The target was a SecB subunit-like preprotein translocase protein from Porphyromonas catoniae, or possibly one domain of it. Its site lay mainly on beta strands, where nonpolar side chains sat among arginines and glutamates.

Target sequence: MSMTENARFQLEEYRFPRFTFDTTSLEDGELSIDFLPRGVFEGQRGLYRLSLEVRIGQGQYQVGKVECEASFHFSEEISLSSIPGYFYSNSIAIVFPYVRAFISLVTTQSQIPGIILPTLNLSGLGEKLKENTLELNGANNQPLPGCSQRE

The binder was a nanobody of 124 residues, numbered here sequentially rather than by an antibody scheme.

Starting sequence: QVQLVESGGGLVQAGDSLTLSCAASGRTDDIEAMGWFRQHPGKEREFVASILSFFPITYYADSVKGRFTISRDDVKNMVYLQMNSLKPEDTAVYYCAASTEFRGLDSPEDFDYWGQGTQVTVSS

Here is the predicted structure of the unmutated complex.
């Protein structure tokens, strides 16, 4: 009796290309923490790029913002519609420990009162990631290497 | 609430180069994509180029591929359009556009905010 084989994927790399923290106006009280996942999928390459943005605020004051970029490789060429539903929540779950560690490092080393990230709603974030995924194929959304330059 | 201001337009000769700039201000952290559109006399706005904020991805209209390059400077909140090998048919008002929604890249309906436009005139 054969087992149903699922598409396999693995994290290839991650990084934190942009982050800011500014606690000059921070007061006692609760923080708001929001997550915004985005995805770009290149099906012919089996490459999924995840952007997970974390915003930390207090009222209208932004305390911090962290961007995590991660890439995942599927072992086979697949279409966007063939990505298993569990990928979207699992990809976030895979990167979140690194995001947590990064935020903890920065806040602890800066002697800021600890920022405790909330328990993630992985189902909700996975659904949001799926909705916020663009597929790159055909003529309209072709990636170009090295398109953004800084001086 | 995003404000866009274009600059760099002008009169040039065919074959010349020109760089357009777009300065973004306001809630720039909310920008998901920026782009350039152009409007020829008596015609509707047409797509030229666009760039995503959170991925290294650009897109170009077929008529400008290989001649135009879009780029950004996140520190200065600037987007640039480098236009090389200009032709008389590139004569138009060029508009900078921005979207705060993560969606398509090549239609005016994908963009929420617009600049005032800058005139580019290419004489033969």

At the outset, the binder's CDR2 loop laid Phe54, Phe55 and Ile57 across the region of target Arg38 and Val40. Phe102 joined them from CDR3, and acidic CDR1 residues formed salt bridges. Every structure and effect described here was computed, not measured. Each step modified the best design so far, called the parent.

The first step changed binder Phe55 to Tyr and Leu105 to Glu. Phe55 had rested on target Arg38, Gly39, Val40, Arg49 and Ser51, while Leu105 in CDR3 had no steady partner. The predicted consequence for binding was a loss, and the parent was kept. Tyr55 hydrogen-bonded to the target's Asn132 backbone but left Arg49 and Ser51 as the binder shifted, suggesting that the hydroxyl encouraged a poorer seating.

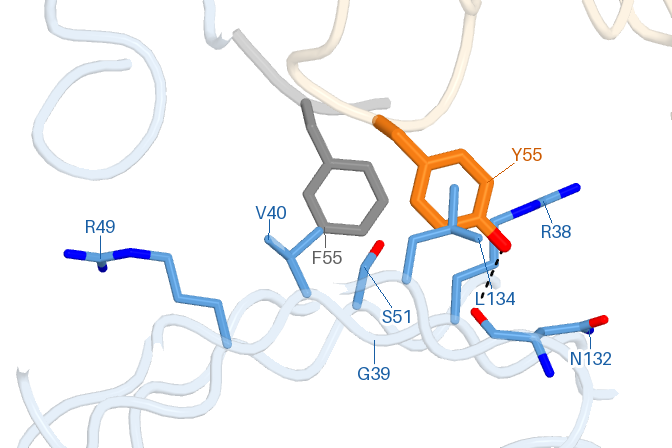
Phe55 to Tyr, with the old side chain in gray, the new in orange, and target residues including Arg38, Val40 and Asn132 in blue. Dashes in these pictures mark polar contacts in a single prediction; the discussion ignores those that don't recur across predictions.

Next came Asp30 to Asn, Ser53 to Asp, Phe54 to Tyr and Phe102 to Arg. On the target, Asp30 had paired with Arg55, Ser53 had bonded to Arg18, and both rings had touched Arg38. The variant performed worse than the parent in prediction and was dropped. It had no reliable placement, though an arginine at 102 may have been repelled by target Arg38.

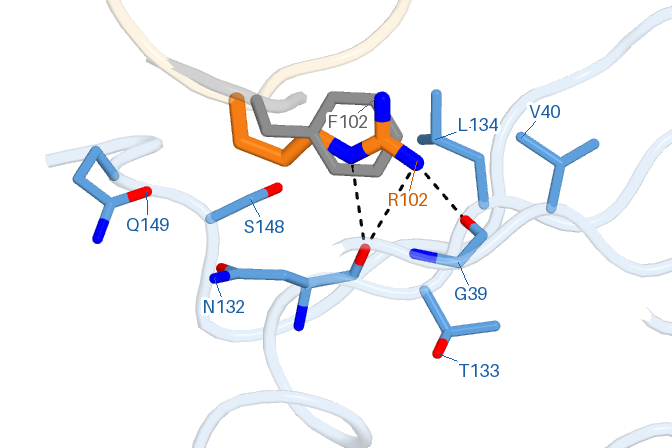
Phe102 to Arg, with target Val40, Asn132 and Leu134.

The third step combined Tyr59 to Asp, Phe102 to Pro, Arg103 to Gln and Leu105 to Gly. Tyr59 had hydrogen-bonded to target Asn140, and Phe102 had covered target Arg38, Asn132 and Leu134. One would expect this variant to bind far more weakly, so the parent stayed. Its position was uncertain, but proline and glycine could have reshaped CDR3 while removing its main contact.

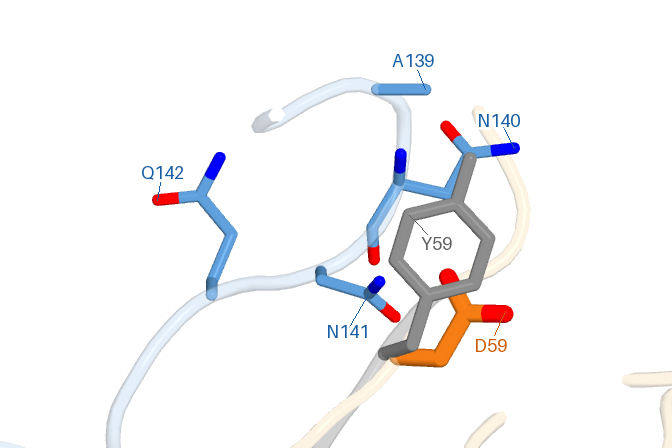
Tyr59 to Asp, with target Asn140 and Asn141.

Asp29 to Glu, Phe102 to Tyr, Arg103 to Lys and Leu105 to Pro followed. Asp29 had formed a salt bridge with target Lys65, and Arg103, beside the packed Phe102, had grazed target Leu134. The set was computed to be about neutral for binding and was not adopted. Tyr102 kept the ring's packing and hydrogen-bonded to the target's Gly39 backbone, whereas Glu29 lost the bridge. These effects may have cancelled, or each may have been small.

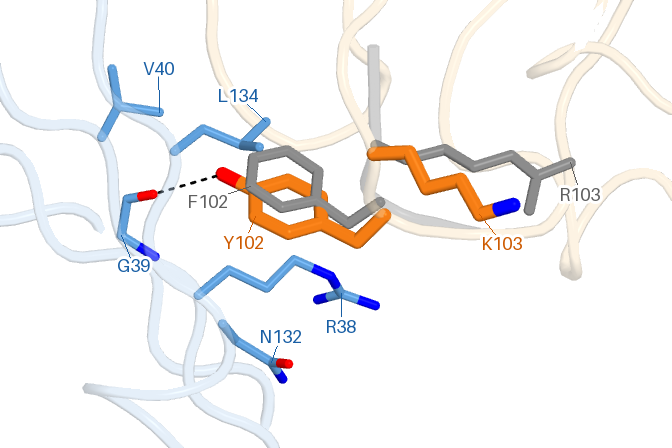
Phe102 to Tyr and Arg103 to Lys, with target Arg38, Gly39 and Leu134.

The fifth step joined Asp29 to Glu and Arg103 to Lys with Glu32 to Tyr and Phe55 to Tyr. Glu32 had formed a salt bridge with target Arg38, which Phe55 also touched. The modelled consequence was a large loss, and the changes were discarded. No dependable complex emerged, but losing the charge pair may have compounded an awkward tyrosine at 55.

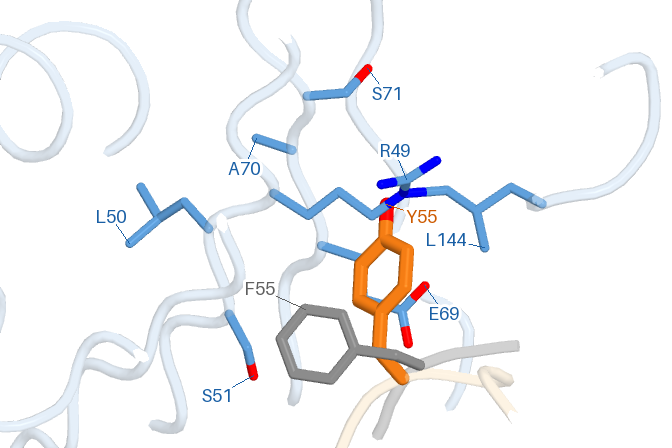
Phe55 to Tyr, with target Arg49, Ser51 and Glu69.

Ile51 to Phe, Phe54 to Tyr, Thr58 to Tyr and Phe102 to Val were then tried together. Ile51 and Thr58 had made little or no contact, whereas Phe54 had lain against target Arg38 and Glu67. The variant was predicted to perform far worse than the parent, which was retained. With the docking unresolved, crowding in CDR2 and reduced coverage at 102 were only possible causes.

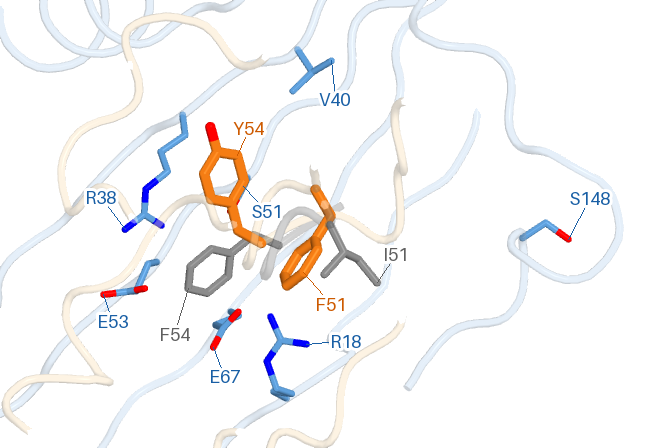
Phe54 to Tyr and Ile51 to Phe, with target Arg18, Arg38 and Glu67.

The seventh step changed Asp29 to Glu and Tyr59 to Asn. The aspartate had engaged target Lys65, and the tyrosine target Asn140 and Asn141. One would expect about the same affinity as for the parent, which remained in place. The binder shifted, Asn59 met target Gln142, and Glu29 brushed target Arg55, which lost its bridge to binder Asp30. The original contacts at these positions therefore appeared dispensable.

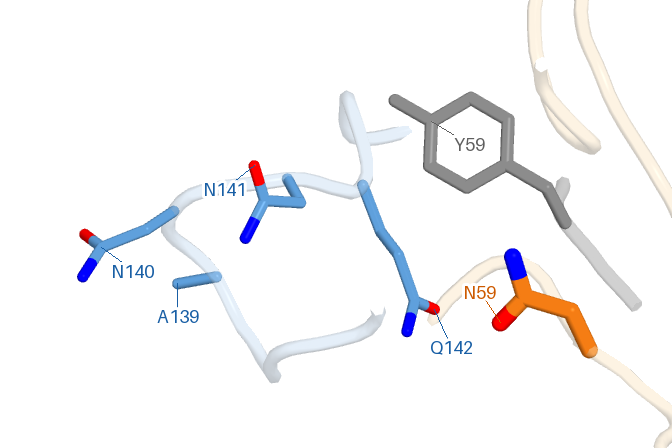
Tyr59 to Asn, with target Asn140, Asn141 and Gln142.

Asp29 to Glu was next accompanied by Phe54 to Val, Phe102 to Val and Asp106 to Arg. Both phenylalanines had leaned on target Arg38, while Asp106 had no lasting contact. The combination was strongly unfavorable for predicted binding and was set aside. Its geometry was unreliable, but short, branched valines probably could not replace flat rings against an arginine.

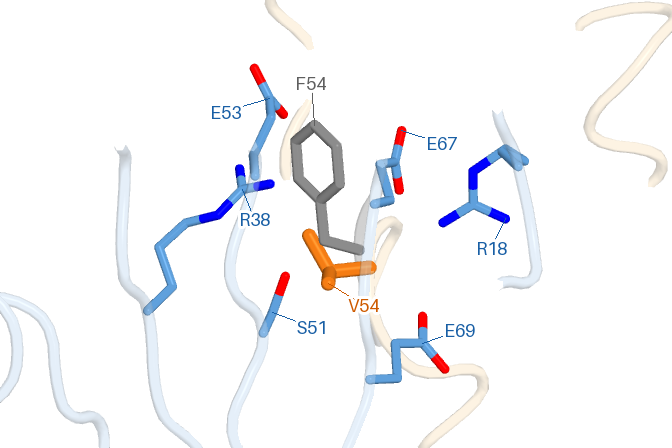
Phe54 to Val, with target Arg38, Ser51 and Glu67.

The ninth step paired Ser53 to Gly with Tyr59 to Asp. Ser53 had made a backbone hydrogen bond with target Arg18, and Tyr59 had lain along the target's Asn140 loop. A large loss in complex formation was predicted, and the parent stood. No trustworthy contacts were available to explain it. Since asparagine had been tolerated at 59, the new charge or a CDR2 loosened by glycine seemed likelier causes than the missing ring.

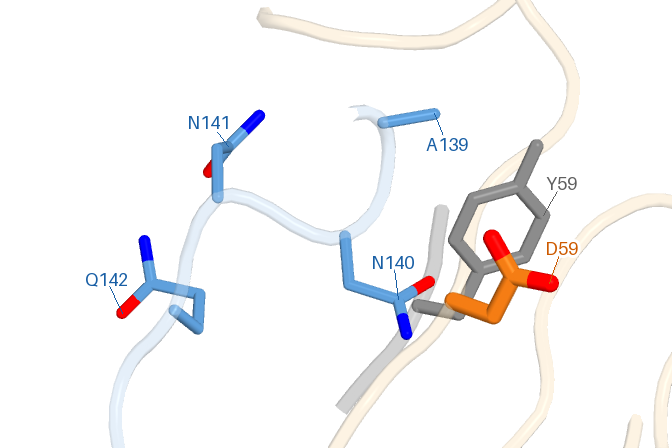
Tyr59 to Asp, with the target stretch from Ala139 to Gln142.

Ser53 to Thr was then paired with Ile57 to Tyr. The serine had bonded to target Arg18, and the isoleucine had touched target Val40, Leu136 and Pro143. The variant performed better in prediction and became the new parent. Tyr57 preserved those nonpolar contacts and reached target Glu42 and Arg49, hydrogen-bonding to both, while Thr53 had no steady partner. Tyrosine, whose hydroxyl can both donate and accept hydrogen bonds, plausibly suited this boundary between nonpolar and charged surface, although neither change was tested alone.

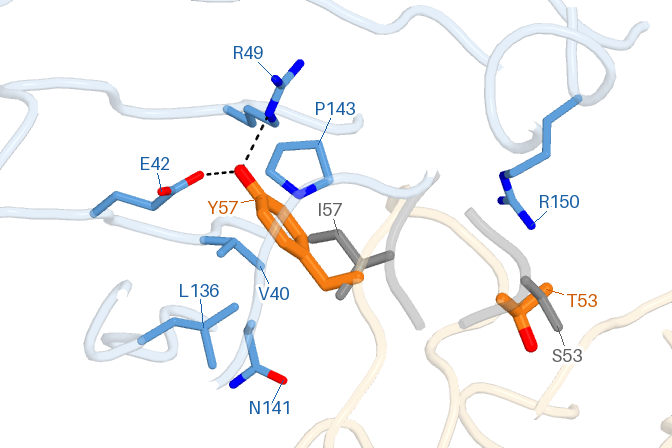
Ile57 to Tyr and Ser53 to Thr, with target Val40, Glu42, Arg49 and Leu136.

The eleventh step changed Phe55 to Asp and Pro56 to Trp. Phe55 had covered the patch around target Val40, and Pro56 had touched target Cys147. One would expect far weaker binding from this variant, and it was not kept. It could not be placed with confidence. Burying a carboxylate is costly, and removing proline may also have disturbed the loop's turn.

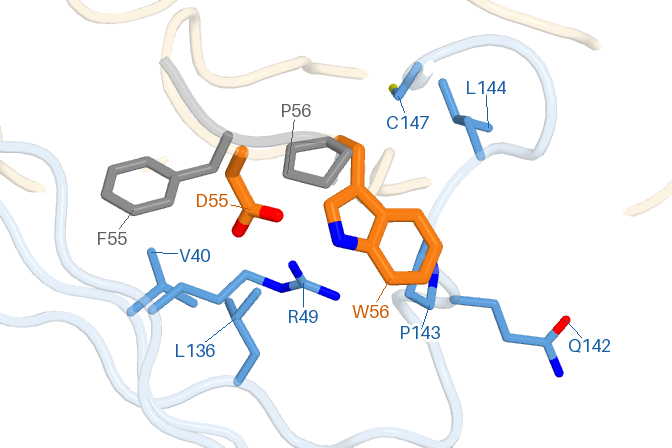
Pro56 to Trp and Phe55 to Asp, laid onto the parent's pose, with target Val40, Arg49 and Cys147.

Leu52 to Phe and Phe102 to Lys came next. Leu52 had only skimmed target Val40, whereas Phe102 had sat against target Arg38, Asn132 and Leu134. The pair was computed to be highly unfavorable for binding and was rejected. The arrangement was uncertain, but lysine would have brought positive charge toward target Arg38, and a ring at 52 may have lacked room.

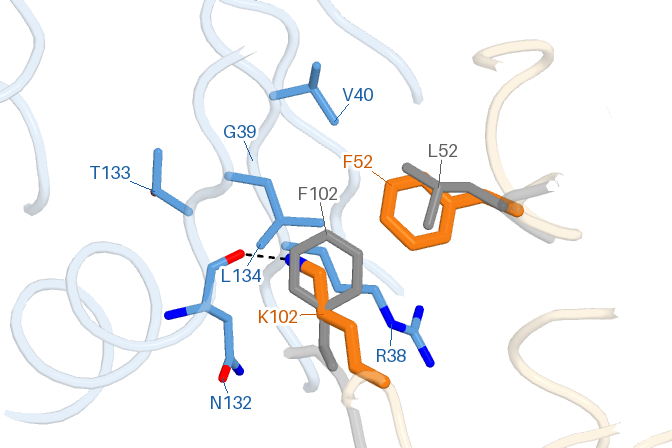
Phe102 to Lys and Leu52 to Phe, with target Arg38, Val40 and Leu134.

The thirteenth step made the CDR2 changes Phe54 to Gln, Pro56 to Phe, Tyr57 to Arg and Thr58 to Ser. The old residues' target partners had included Arg38, Cys147, Arg49 and Leu144, respectively. The predicted consequence was a large loss, leaving the parent unchanged. No clear binding mode remained, perhaps because the rings at 54 and 57 were lost along with the proline's rigidity.

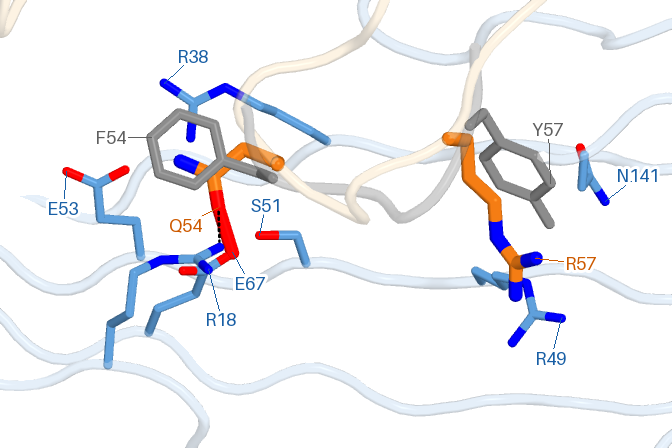
Tyr57 to Arg and Phe54 to Gln, with target Arg38, Arg49 and Glu67.

Phe55 to Asp, Tyr57 to Val, Phe102 to Tyr and Arg103 to Ile followed. Phe55 and Tyr57 had shared target Val40 and Arg49, and the CDR3 pair had lain by target Leu134. As modelled, the variant performed far worse than the parent and was abandoned. Its contacts could not be trusted, but the earlier tolerance of Tyr102 pointed suspicion toward the CDR2 changes.

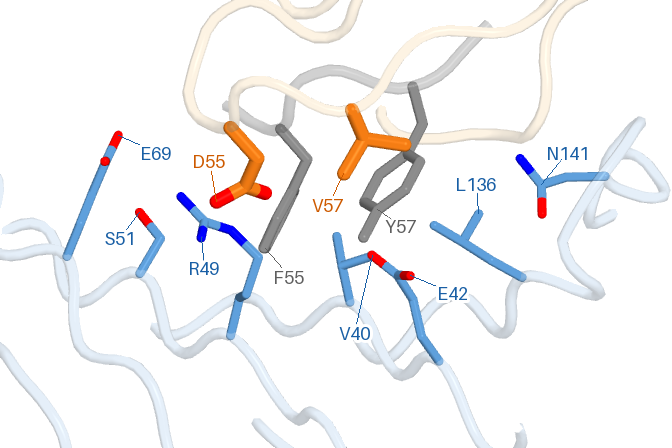
Tyr57 to Val and Phe55 to Asp, with target Val40, Glu42 and Arg49.

The fifteenth step combined Asp30 to Ile, Glu32 to Asn, Ala33 to Val and Phe55 to Leu. The acids had paired with target Arg55 and Arg38, respectively, Ala33 had no steady contact, and Phe55 had spanned the patch around target Val40. One would expect this variant to bind more tightly, and it became the parent. In a shifted complex, Leu55 kept target Val40, Arg49 and Ser51 and added Glu69, while binder Phe54 left target Glu67 for Gly39 and Val40. Asn32 hydrogen-bonded to target Arg38, and binder Asp29 exchanged target Lys65 for Arg55. Ile30 had no steady partner, and Val33 grazed target Leu134. The smaller leucine may have made room for Phe54, but its contribution could not be separated from the CDR1 changes.

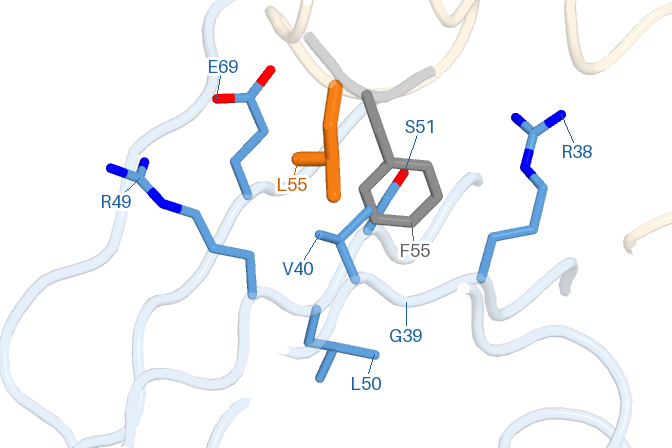
Phe55 to Leu, with target Val40, Arg49, Ser51 and Glu69.

Phe54 to Asn, Leu55 to Ser, Phe102 to Trp and Gly104 to Asp were then introduced. Phe54 and Leu55 had both covered target Val40, while Phe102 and, faintly, Gly104 had met target Leu134. The set was strongly unfavorable for predicted binding and was not carried forward. Although no firm structure resulted, small polar residues at 54 and 55 probably gave up the central packing.

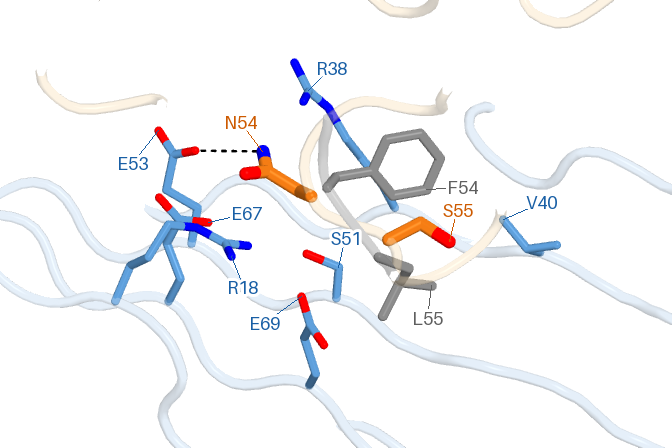
Phe54 to Asn and Leu55 to Ser, with target Arg38, Val40 and Ser51.

The seventeenth step changed Leu52 to Trp, Tyr59 to Asp, Gly104 to Gln and Leu105 to Thr. In this parent Leu52 had rested on target Leu134, and the others had made faint contact at most. The computed consequence was a large loss, and the parent was kept. The binder's placement was doubtful. Tryptophan may have been too bulky, and aspartate at 59 again accompanied a steep decline.

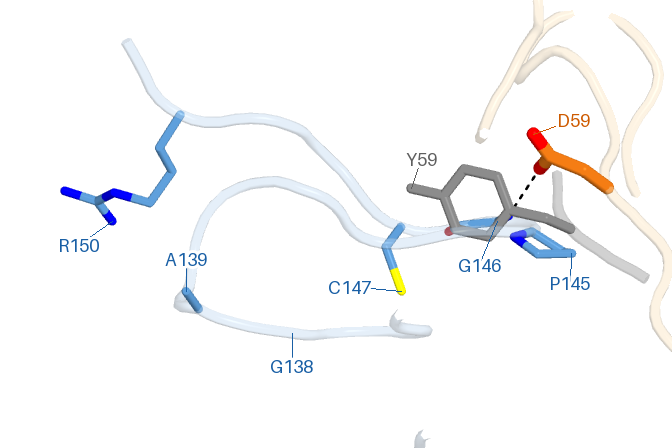
Tyr59 to Asp, with target Ala139, Pro145 and Arg150.

The best design overall came from the fifteenth step. It carried Asp30 to Ile, Glu32 to Asn, Ala33 to Val, Ser53 to Thr, Phe55 to Leu and Ile57 to Tyr, and was predicted to bind far better than the starting nanobody, through a confidently modelled interface.

Final sequence: QVQLVESGGGLVQAGDSLTLSCAASGRTDIINVMGWFRQHPGKEREFVASILTFLPYTYYADSVKGRFTISRDDVKNMVYLQMNSLKPEDTAVYYCAASTEFRGLDSPEDFDYWGQGTQVTVSS

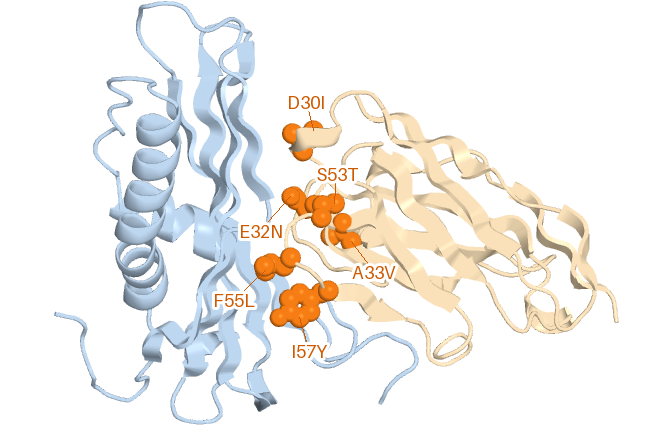
The whole final complex, with the target in pale blue, the binder in pale orange, and side chains that differ from the start as orange spheres.

The predictions favored a binder that covered target Val40 and Leu134 with uncharged, largely hydrophobic side chains, chiefly at positions 54, 55, 57 and 102. Phenylalanine at 54 and leucine at 55 shared the center. Tyrosine at 57 combined packing with hydrogen bonds to target Glu42 and Arg49. Position 102 suited phenylalanine, and apparently tyrosine, against target Arg38, Asn132 and Leu134. Around this core, binder Asp29, Asn32 and framework Asp74 met target Arg55, Arg38 and Arg18, respectively, although individual CDR1 salt bridges appeared exchangeable.

The predictions disfavored variants with small or polar residues at 54; tyrosine, aspartate or serine at 55; valine or arginine at 57; and nonaromatic residues at 102. The same held for large rings at 52 or 56 and aspartate at 59. Because every change came with others, these warnings applied most firmly to the combinations tried, above all those that stripped several core side chains at once.